# Mutational analysis of a minibinder against a secreted Thripinae protein

The binder covered a mostly helical surface on a secreted protein from Thripinae (thrips). Nonpolar side chains, among them an aromatic ring on a helix just beyond a short loop, formed the core of this surface, and polar and charged residues lined its edge.

Target sequence: MAAQWTWVLLTTSCLLIAAPELARAGHSSSSSSSSEASVSSSEESLPARLEARVHRCVRGASPGLVLPVGNFAELTKVEACADDGMTALLGGTPAPAVKDQIDGCVDGNTFPDAVMPAVNLFKDCVARALT

Starting design, an 82-residue minibinder: MARRRRRRRRKMRRFISIVRNTVRRLRRRLRRARRNPRNSRRRIRRIRRQRRRFYEDVIEHISEQYPDNYDELVARVNALFD

Folding the sequences together gives this model.
């Protein structure tokens, strides 16, 4: 047990925060120099937004998928269904059809009763995200 | 190559987010149990035991699914459990 879980580094660069002073640094800071580094606007597409919503559904259901059974097997089944649905969405399948696909995938799995409330929460969340 | 590495890092970030959310859920349950003094000792012990077991399950999952990133992920998980 040693007391090592304390290697937490507050210095994990949390301080880069936030260049929140993007403040008006004048006009050049608003140019591409700082933000061009990564994902800026491409995350605005509708399919990308819907994908993010579905993954939030996975995250929200996760405690109820894991804690009752003490392993990640049920969560993995749900993640697989979500990932397959997101592949279809990004490939052009309409969102209502993707929702039906995810529902069918989930219903095709077997889940212990202890996680069924979380499975149902996931399905409800996906229905709201994709319709 | 670069695409596969990017996908793996995305999966790792999603995993950490799931762990964070689950730890937050356990903390909320612990806070609620402390506020309600009736039979709270037994419930608090049960929640603490579940938290310890969840930690062990997370570490085991990392060793199985992300062996190449074990040290990095364990460090991030330890920070979440503090």
């Amino acid at each position: 047990m040693a007391a090592q879980w304390t290697w937490v580094l507050l210095t994990t660069s949390c301080l880069l925060i936030a260049a929140p002073e993007l403040a008006r640094a004048g006009h050049s800071s608003s140019s591409s120099s700082s933000s061009e580094a990564s994902v800026s606007s491409s995350e605005e597409s509708l399919p990308a937004r819907l994908e993010a919503r579905v993954h939030r559904c996975v995250r929200g259901a996760s405690p109820g998928l894991v804690l009752p059974v003490g392993n990640f097997a049920e969560l993995t089944k749900v993640e697989a269904c979500a990932d397959d649905g997101m592949t279809a969405l990004l490939g052009g399948t309409p969102a209502p059809a993707v929702k039906d696909q995810i529902d069918g995938c989930v219903d095709g799995n077997t889940f212990p009763d202890a996680v069924m409330p979380a499975v149902n929460l996931f399905k409800d969340c996906v229905a709201r995200a994709l319709t | 190559m670069a695409r596969r590495r990017r996908r793996r890092r995305r999966k790792m970030r999603r995993f950490i987010s799931i762990v964070r959310n689950t730890v937050r859920r356990l903390r909320r349950r612990l806070r609620r149990a402390r506020r309600n003094p009736r039979n709270s000792r037994r419930r608090i012990r049960r929640i603490r035991r579940q938290r310890r077991r969840f930690y062990e399950d997370v570490i085991e999952h990392i060793s199985e699914q992300y062996p190449d990133n074990y040290d990095e992920l364990v460090a991030r998980v330890n920070a979440l459990f503090d």

Helix 1 of the binder ran past target H55, R59, S62, P63, L67, F72 and L75, while helix 2 met target V66, L67, G70 and F72. Each step introduced one mutation into the working design, the best obtained up to that point, and was compared with it. All structures and effects on binding were calculated, and would have to be confirmed by experiment.

## 1. F15Q

F15Q placed a polar amide in helix 1, where the binder's phenylalanine had rested against target F72. Computed binding went down sharply, and the mutation was dropped. No reliable complex was predicted, so new contacts could not be assessed. Glutamine was probably a poor substitute for a nonpolar ring beside F72.

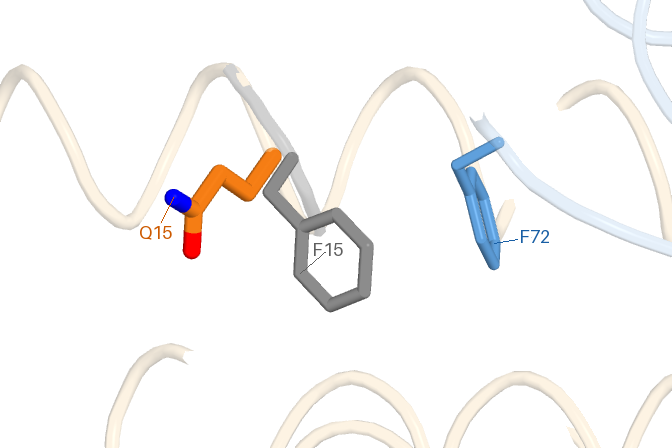
F15Q beside target F72, with the old side chain in gray, the new one in orange and the target in blue. These views use one predicted model apiece and draw its polar contacts as dashes; the discussion ignores those that don't recur across predictions.

## 2. R53N

Binder R53, in helix 2, had no persistent contact with the target and was changed to asparagine. The calculation disfavored this, and arginine stayed. N53 also lacked a stable contact, so the interface did not explain the result, although asparagine's low helix propensity may have contributed.

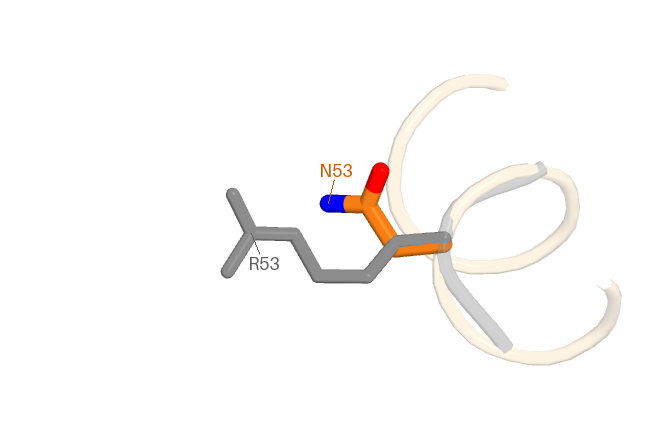
R53N, with no target residue near enough to be drawn.

## 3. N21A

N21A removed a helix 1 amide that lay against target R59 and hydrogen-bonded to its backbone. Computed binding went down, and N21 was retained. The binder shifted, and alanine only grazed target R59, S62 and P63. Loss of the hydrogen bond, which a methyl group cannot form, was the likely cause.

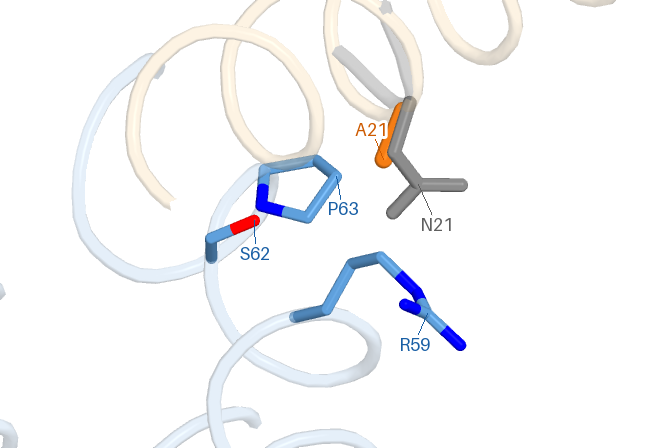
N21A with target R59, S62 and P63.

## 4. T22S

Binder T22, in helix 1, sat against target P63 and L67, and T22S removed its methyl group. The mutation was strongly disfavored by the calculation and was set aside.

Serine still reached both residues. In the shifted pose, binder S17 added packing against target R59, binder R25 met target L67, and binder Q50 hydrogen-bonded to the L67 backbone. These gains did not account for a loss; threonine's branched shape may simply have filled the site better.

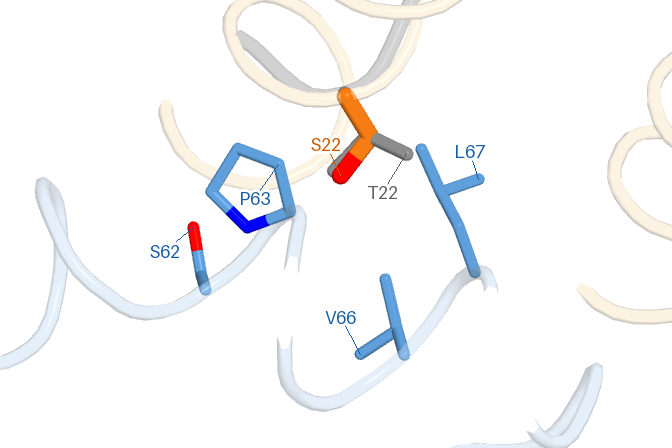
T22S among target S62, P63, V66 and L67.

## 5. I18Y

I18Y put a large aromatic side chain in helix 1, in place of an isoleucine that touched target S62 and L75. Computed binding fell steeply, and isoleucine was kept. The variant could not be placed on the target with confidence. This particular design may have been unable to adjust to the ring, but there were no dependable contacts to test that idea.

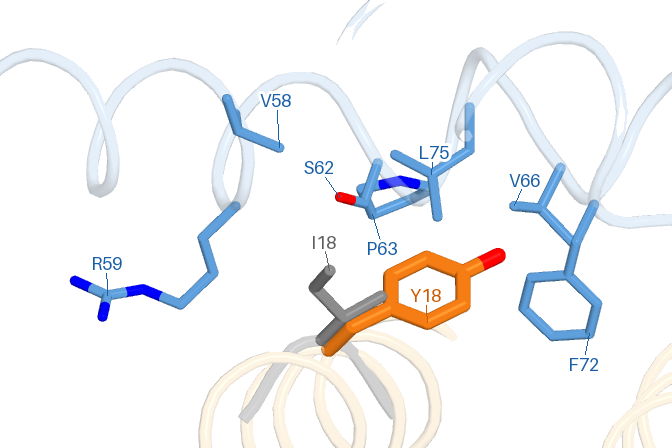
I18Y overlaid on the earlier pose, with target V58, R59, S62, P63, V66, F72 and L75.

## 6. F15Y

F15Y added a hydroxyl to the binder ring that contacted target F72. The calculation strongly disfavored it, leaving the working design unchanged. As with glutamine, no trustworthy pose emerged. The two results suggested that this position needed a fully nonpolar side chain, and that an aromatic ring alone was insufficient.

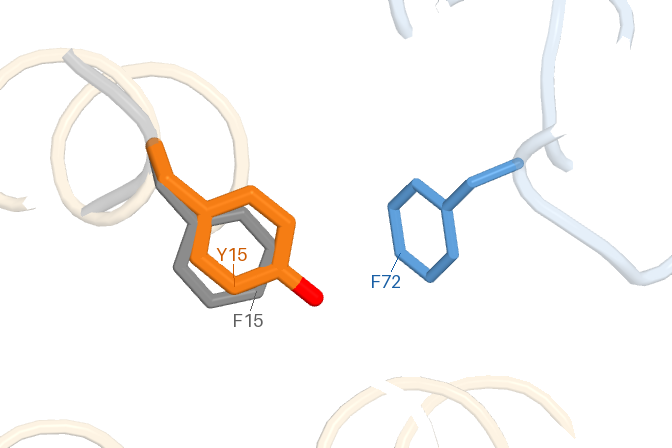
F15Y overlaid on the earlier pose, next to target F72.

## 7. H61Y

Binder H61 met target F72 from helix 2 and was replaced with tyrosine. Computed binding went down by a wide margin, so histidine remained. The predicted complex was too uncertain to interpret. Tyrosine's greater length or its hydroxyl may have been hard to accommodate beside F72.

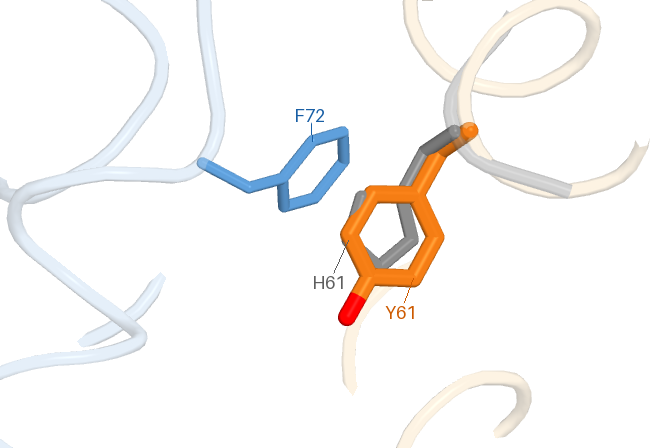
H61Y overlaid on the earlier pose, beside target F72.

## 8. T22M

T22M exchanged the binder threonine facing target P63 and L67 for a long, flexible side chain. It was heavily disfavored by the calculation and was not adopted. No credible binding arrangement was found. Since the smaller serine had also fared badly, the site seemed to depend on a compact, branched shape.

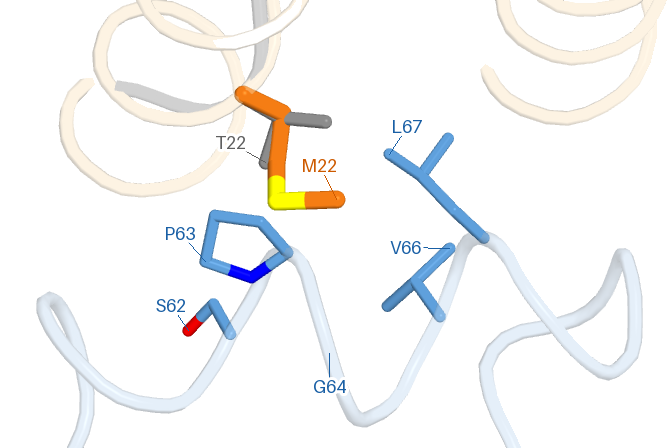
T22M overlaid on the earlier pose, with target S62, P63, G64, V66 and L67.

## 9. I18A

I18A cut the binder side chain that touched target S62 and L75 back to a methyl group. A large drop in computed binding followed, and I18 stayed. The placement of the binder became uncertain. Alanine was probably too short to reach L75, leaving a gap in the nonpolar core of the interface.

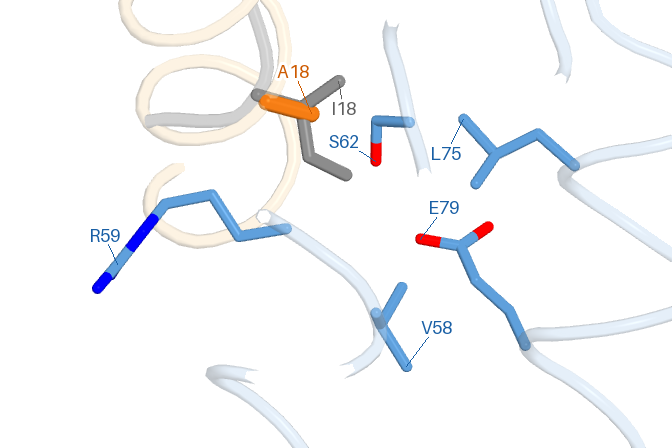
I18A overlaid on the earlier pose, with target V58, R59, S62, L75 and E79.

## 10. F54L

Binder F54, in helix 2, covered target V66 and L67, and F54L replaced its ring with a smaller aliphatic group. The calculation strongly disfavored the mutation, and it was discarded.

Leucine made only glancing contact with target V66 and F72. As the binder moved, its T22 lost target P63, its Q50 lost target L67, and its D57 traded target G70 for F72. The broad ring had apparently helped seat both helices, which hydrophobicity alone did not achieve.

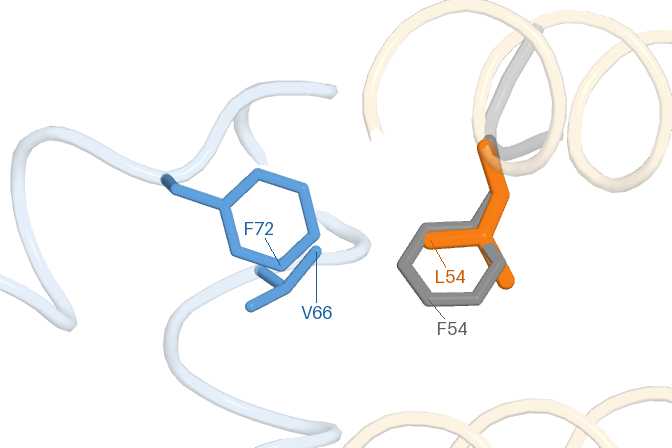
F54L with target V66 and F72.

## 11. R25H

R25H replaced a long, positively charged side chain in helix 1, which touched target P63, with a compact ring. Computed binding went up, and the variant became the working design.

The pose shifted, but H25 had the same partner, so the contacts alone did not explain the gain. A flat, largely neutral ring may have suited the proline better, or eased repulsion within this arginine-rich helix.

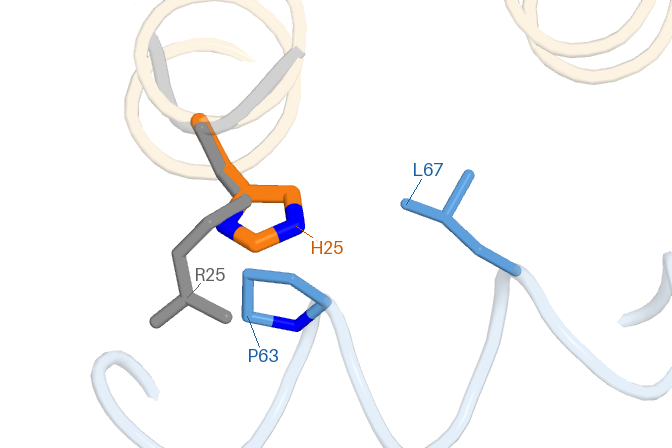
R25H with target P63 and L67.

## 12. H61F

In the working design, now carrying H25, H61F made the binder ring facing target F72 nonpolar. Computed binding was about the same, and histidine was retained. F61 still touched F72 in a shifted pose. This suggested that a ring of roughly this size sufficed and that histidine's nitrogens were not essential.

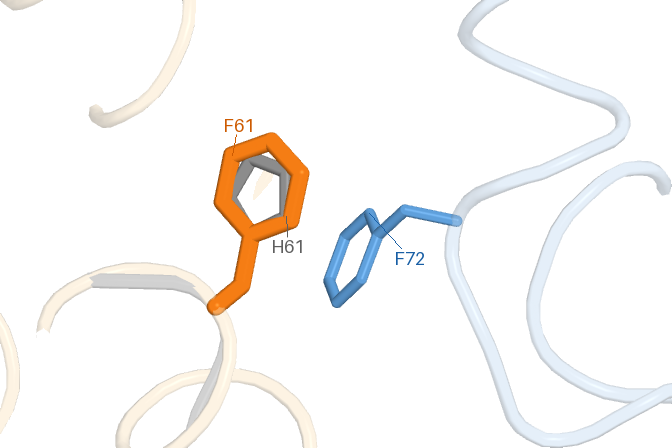
H61F against target F72.

## 13. I18Y

I18Y was introduced again, this time alongside H25, replacing the binder isoleucine that contacted target S62 and L75. The calculation neither favored nor disfavored it, and I18 was kept.

With the binder repositioned, tyrosine touched target V58, R59, S62, L75 and E79 and hydrogen-bonded to E79. The wider contact brought no net gain, perhaps because fitting the ring carried a cost. Only R25H separated this variant from the one strongly disfavored in step 5, so tolerance of tyrosine depended on the rest of the binder.

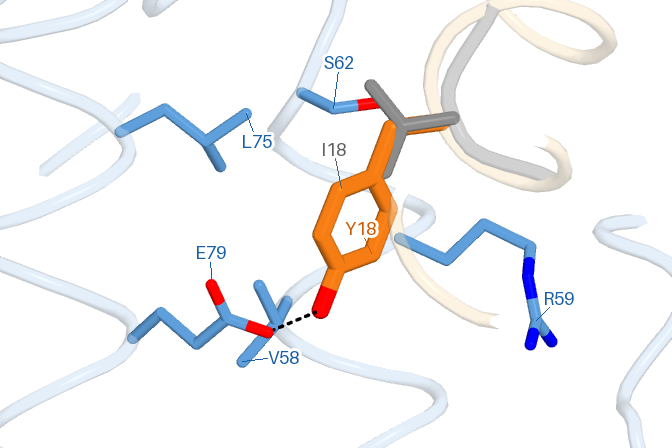
I18Y with target V58, R59, S62, L75 and E79.

## 14. H61L

H61L swapped the binder ring beside target F72 for a branched aliphatic side chain. Computed binding went down, and the mutation was not carried forward.

Leucine still reached F72, but the pose changed. Binder Q50 lost target L67, and binder R53 replaced D57 against target G70. Taken with the phenylalanine and tyrosine results, this pointed to a preference for a flat ring without a projecting hydroxyl, though tyrosine had been tested only before R25H.

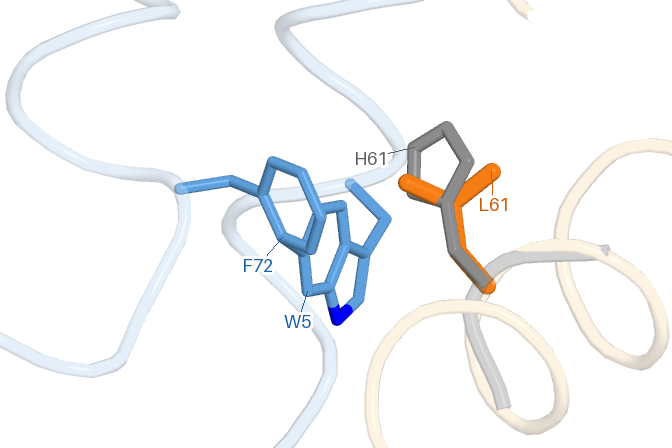
H61L with target W5 and F72.

## 15. D57A

Binder D57, in helix 2, lay against G70 in the target's loop, and D57A removed its carboxylate. The calculation favored this mutation, which joined R25H in the working design.

The binder shifted, and A57 contacted target F72 instead. Aspartate had formed no salt bridge or hydrogen bond with the target, so its removal probably spared the cost of partly burying a charge. Alanine also suits a helix better.

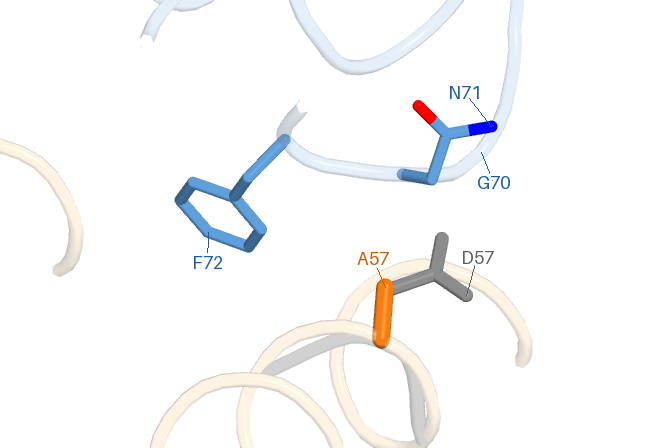
D57A with target G70, N71 and F72.

## 16. T22L

With H25 and A57 in place, T22L enlarged the binder side chain facing target P63 and L67. Computed binding declined, so threonine stayed.

Leucine additionally reached target S62 and V66, but in the altered pose binder S17 lost its hydrogen bond to target R59, and binder I18 lost target S62. Leucine branches farther from the backbone than threonine, and its bulk may have displaced helix 1.

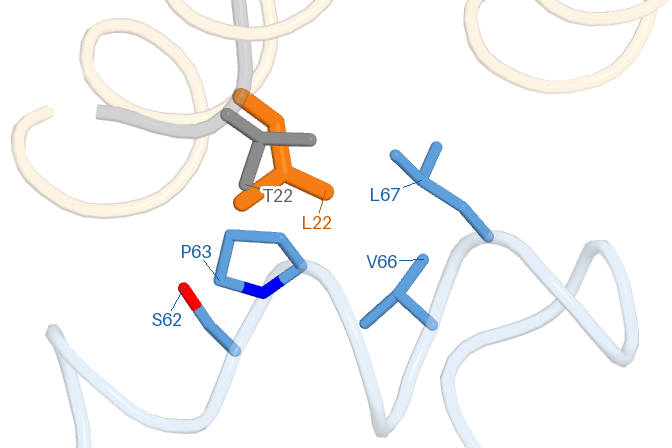
T22L among target S62, P63, V66 and L67.

## 17. I59V

I59V shortened a binder side chain in helix 2 that had no lasting contact with the target. Computed binding was essentially unchanged, and isoleucine was left in place. Although the pose moved, valine formed no stable contact either, consistent with a conservative change outside the interface.

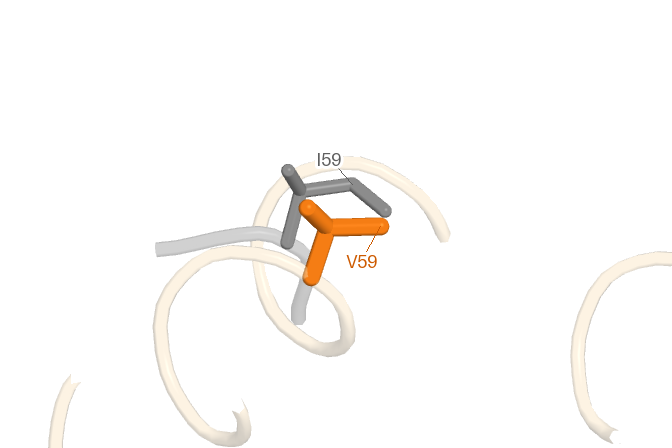
I59V, with no target residue within drawing range.

## 18. T22I

T22I replaced the hydroxyl of the binder threonine beside target P63 and L67 with an ethyl group. The calculation showed no clear preference, and T22 was retained.

Isoleucine touched target S62, P63, V66 and L67. The binder shifted, and its N21 gained a hydrogen bond to target S62, while its I18 lost S62 and its A57 lost target F72. Of the replacements tried here, only isoleucine shared threonine's branch at the beta carbon, and only it was tolerated. That suggested shape mattered more than the hydroxyl, although serine and methionine had been tested in the starting design.

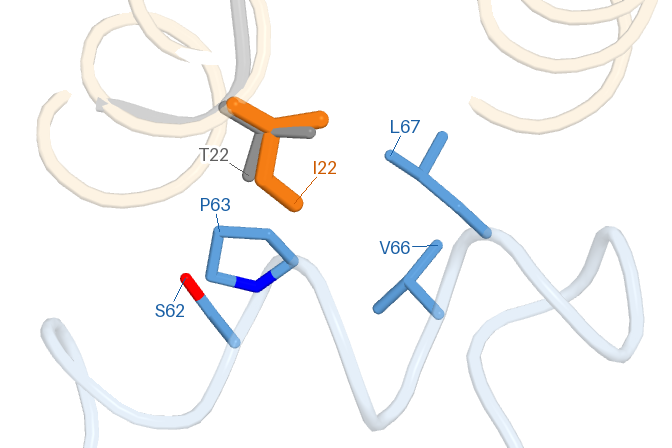
T22I among target S62, P63, V66 and L67.

## 19. R46Q

R46Q removed a positive charge from helix 2 at a binder position with no consistent target contact. Computed binding stayed about level, and the mutation was not kept. The pose shifted, but glutamine likewise found no regular partner, so this charge appeared to contribute little.

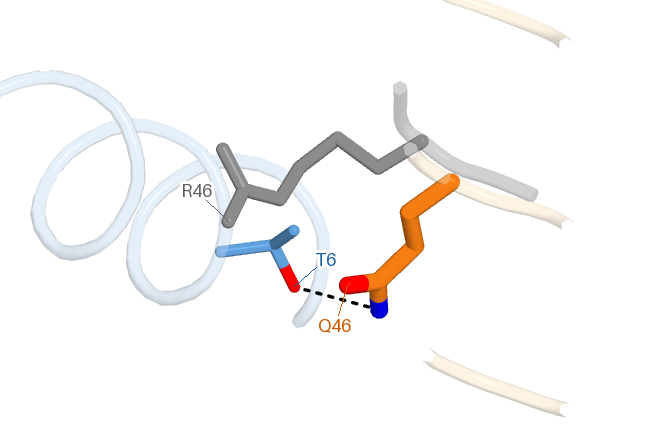
R46Q with target T6.

## Final design and requirements of the target

The best design overall carried R25H and D57A. Its computed binding was far above that of the starting design, and its interface was predicted with confidence.

Final sequence: MARRRRRRRRKMRRFISIVRNTVRHLRRRLRRARRNPRNSRRRIRRIRRQRRRFYEAVIEHISEQYPDNYDELVARVNALFD

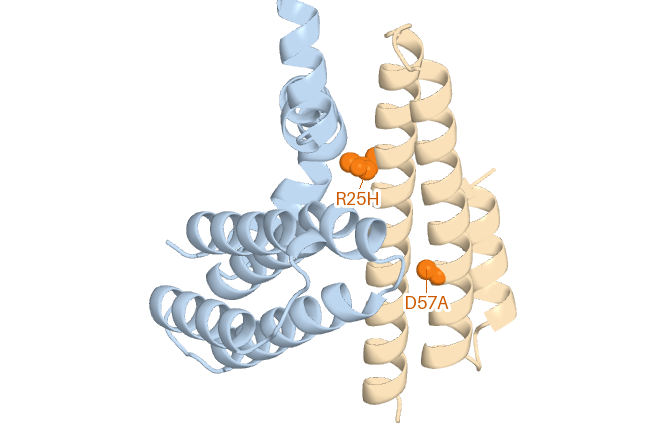
The final complex, with the target in pale blue, the binder in pale orange and the side chains changed from the start as orange spheres.

The predictions favored close, largely nonpolar coverage of target F72, V66 and L67. Binder F15, F54, A57, V58 and H61 all contacted F72, and F54 also covered V66 and L67. Phenylalanine was preferred at binder positions 15 and 54, small, uncharged alanine at 57, and histidine or phenylalanine at 61.

Along helix 1, the calculation favored a substantial side chain such as isoleucine at position 18, against target S62 and L75, and beta-branched threonine or isoleucine at 22, against target P63 and L67. Histidine was preferred to arginine at 25, beside P63. Binder N21 and S17 supplied hydrogen bonds to target R59, though only N21 was tested by mutation.

The predictions argued against polar groups at binder position 15, alanine at 18 or 21, and serine, methionine or leucine at 22. They also disfavored asparagine at 53, leucine at 54 or 61, aspartate at 57 and, in the starting design, tyrosine at 18 or 61. Additional contacts did not by themselves raise computed binding, and side chains whose shape fitted the site appeared to matter more.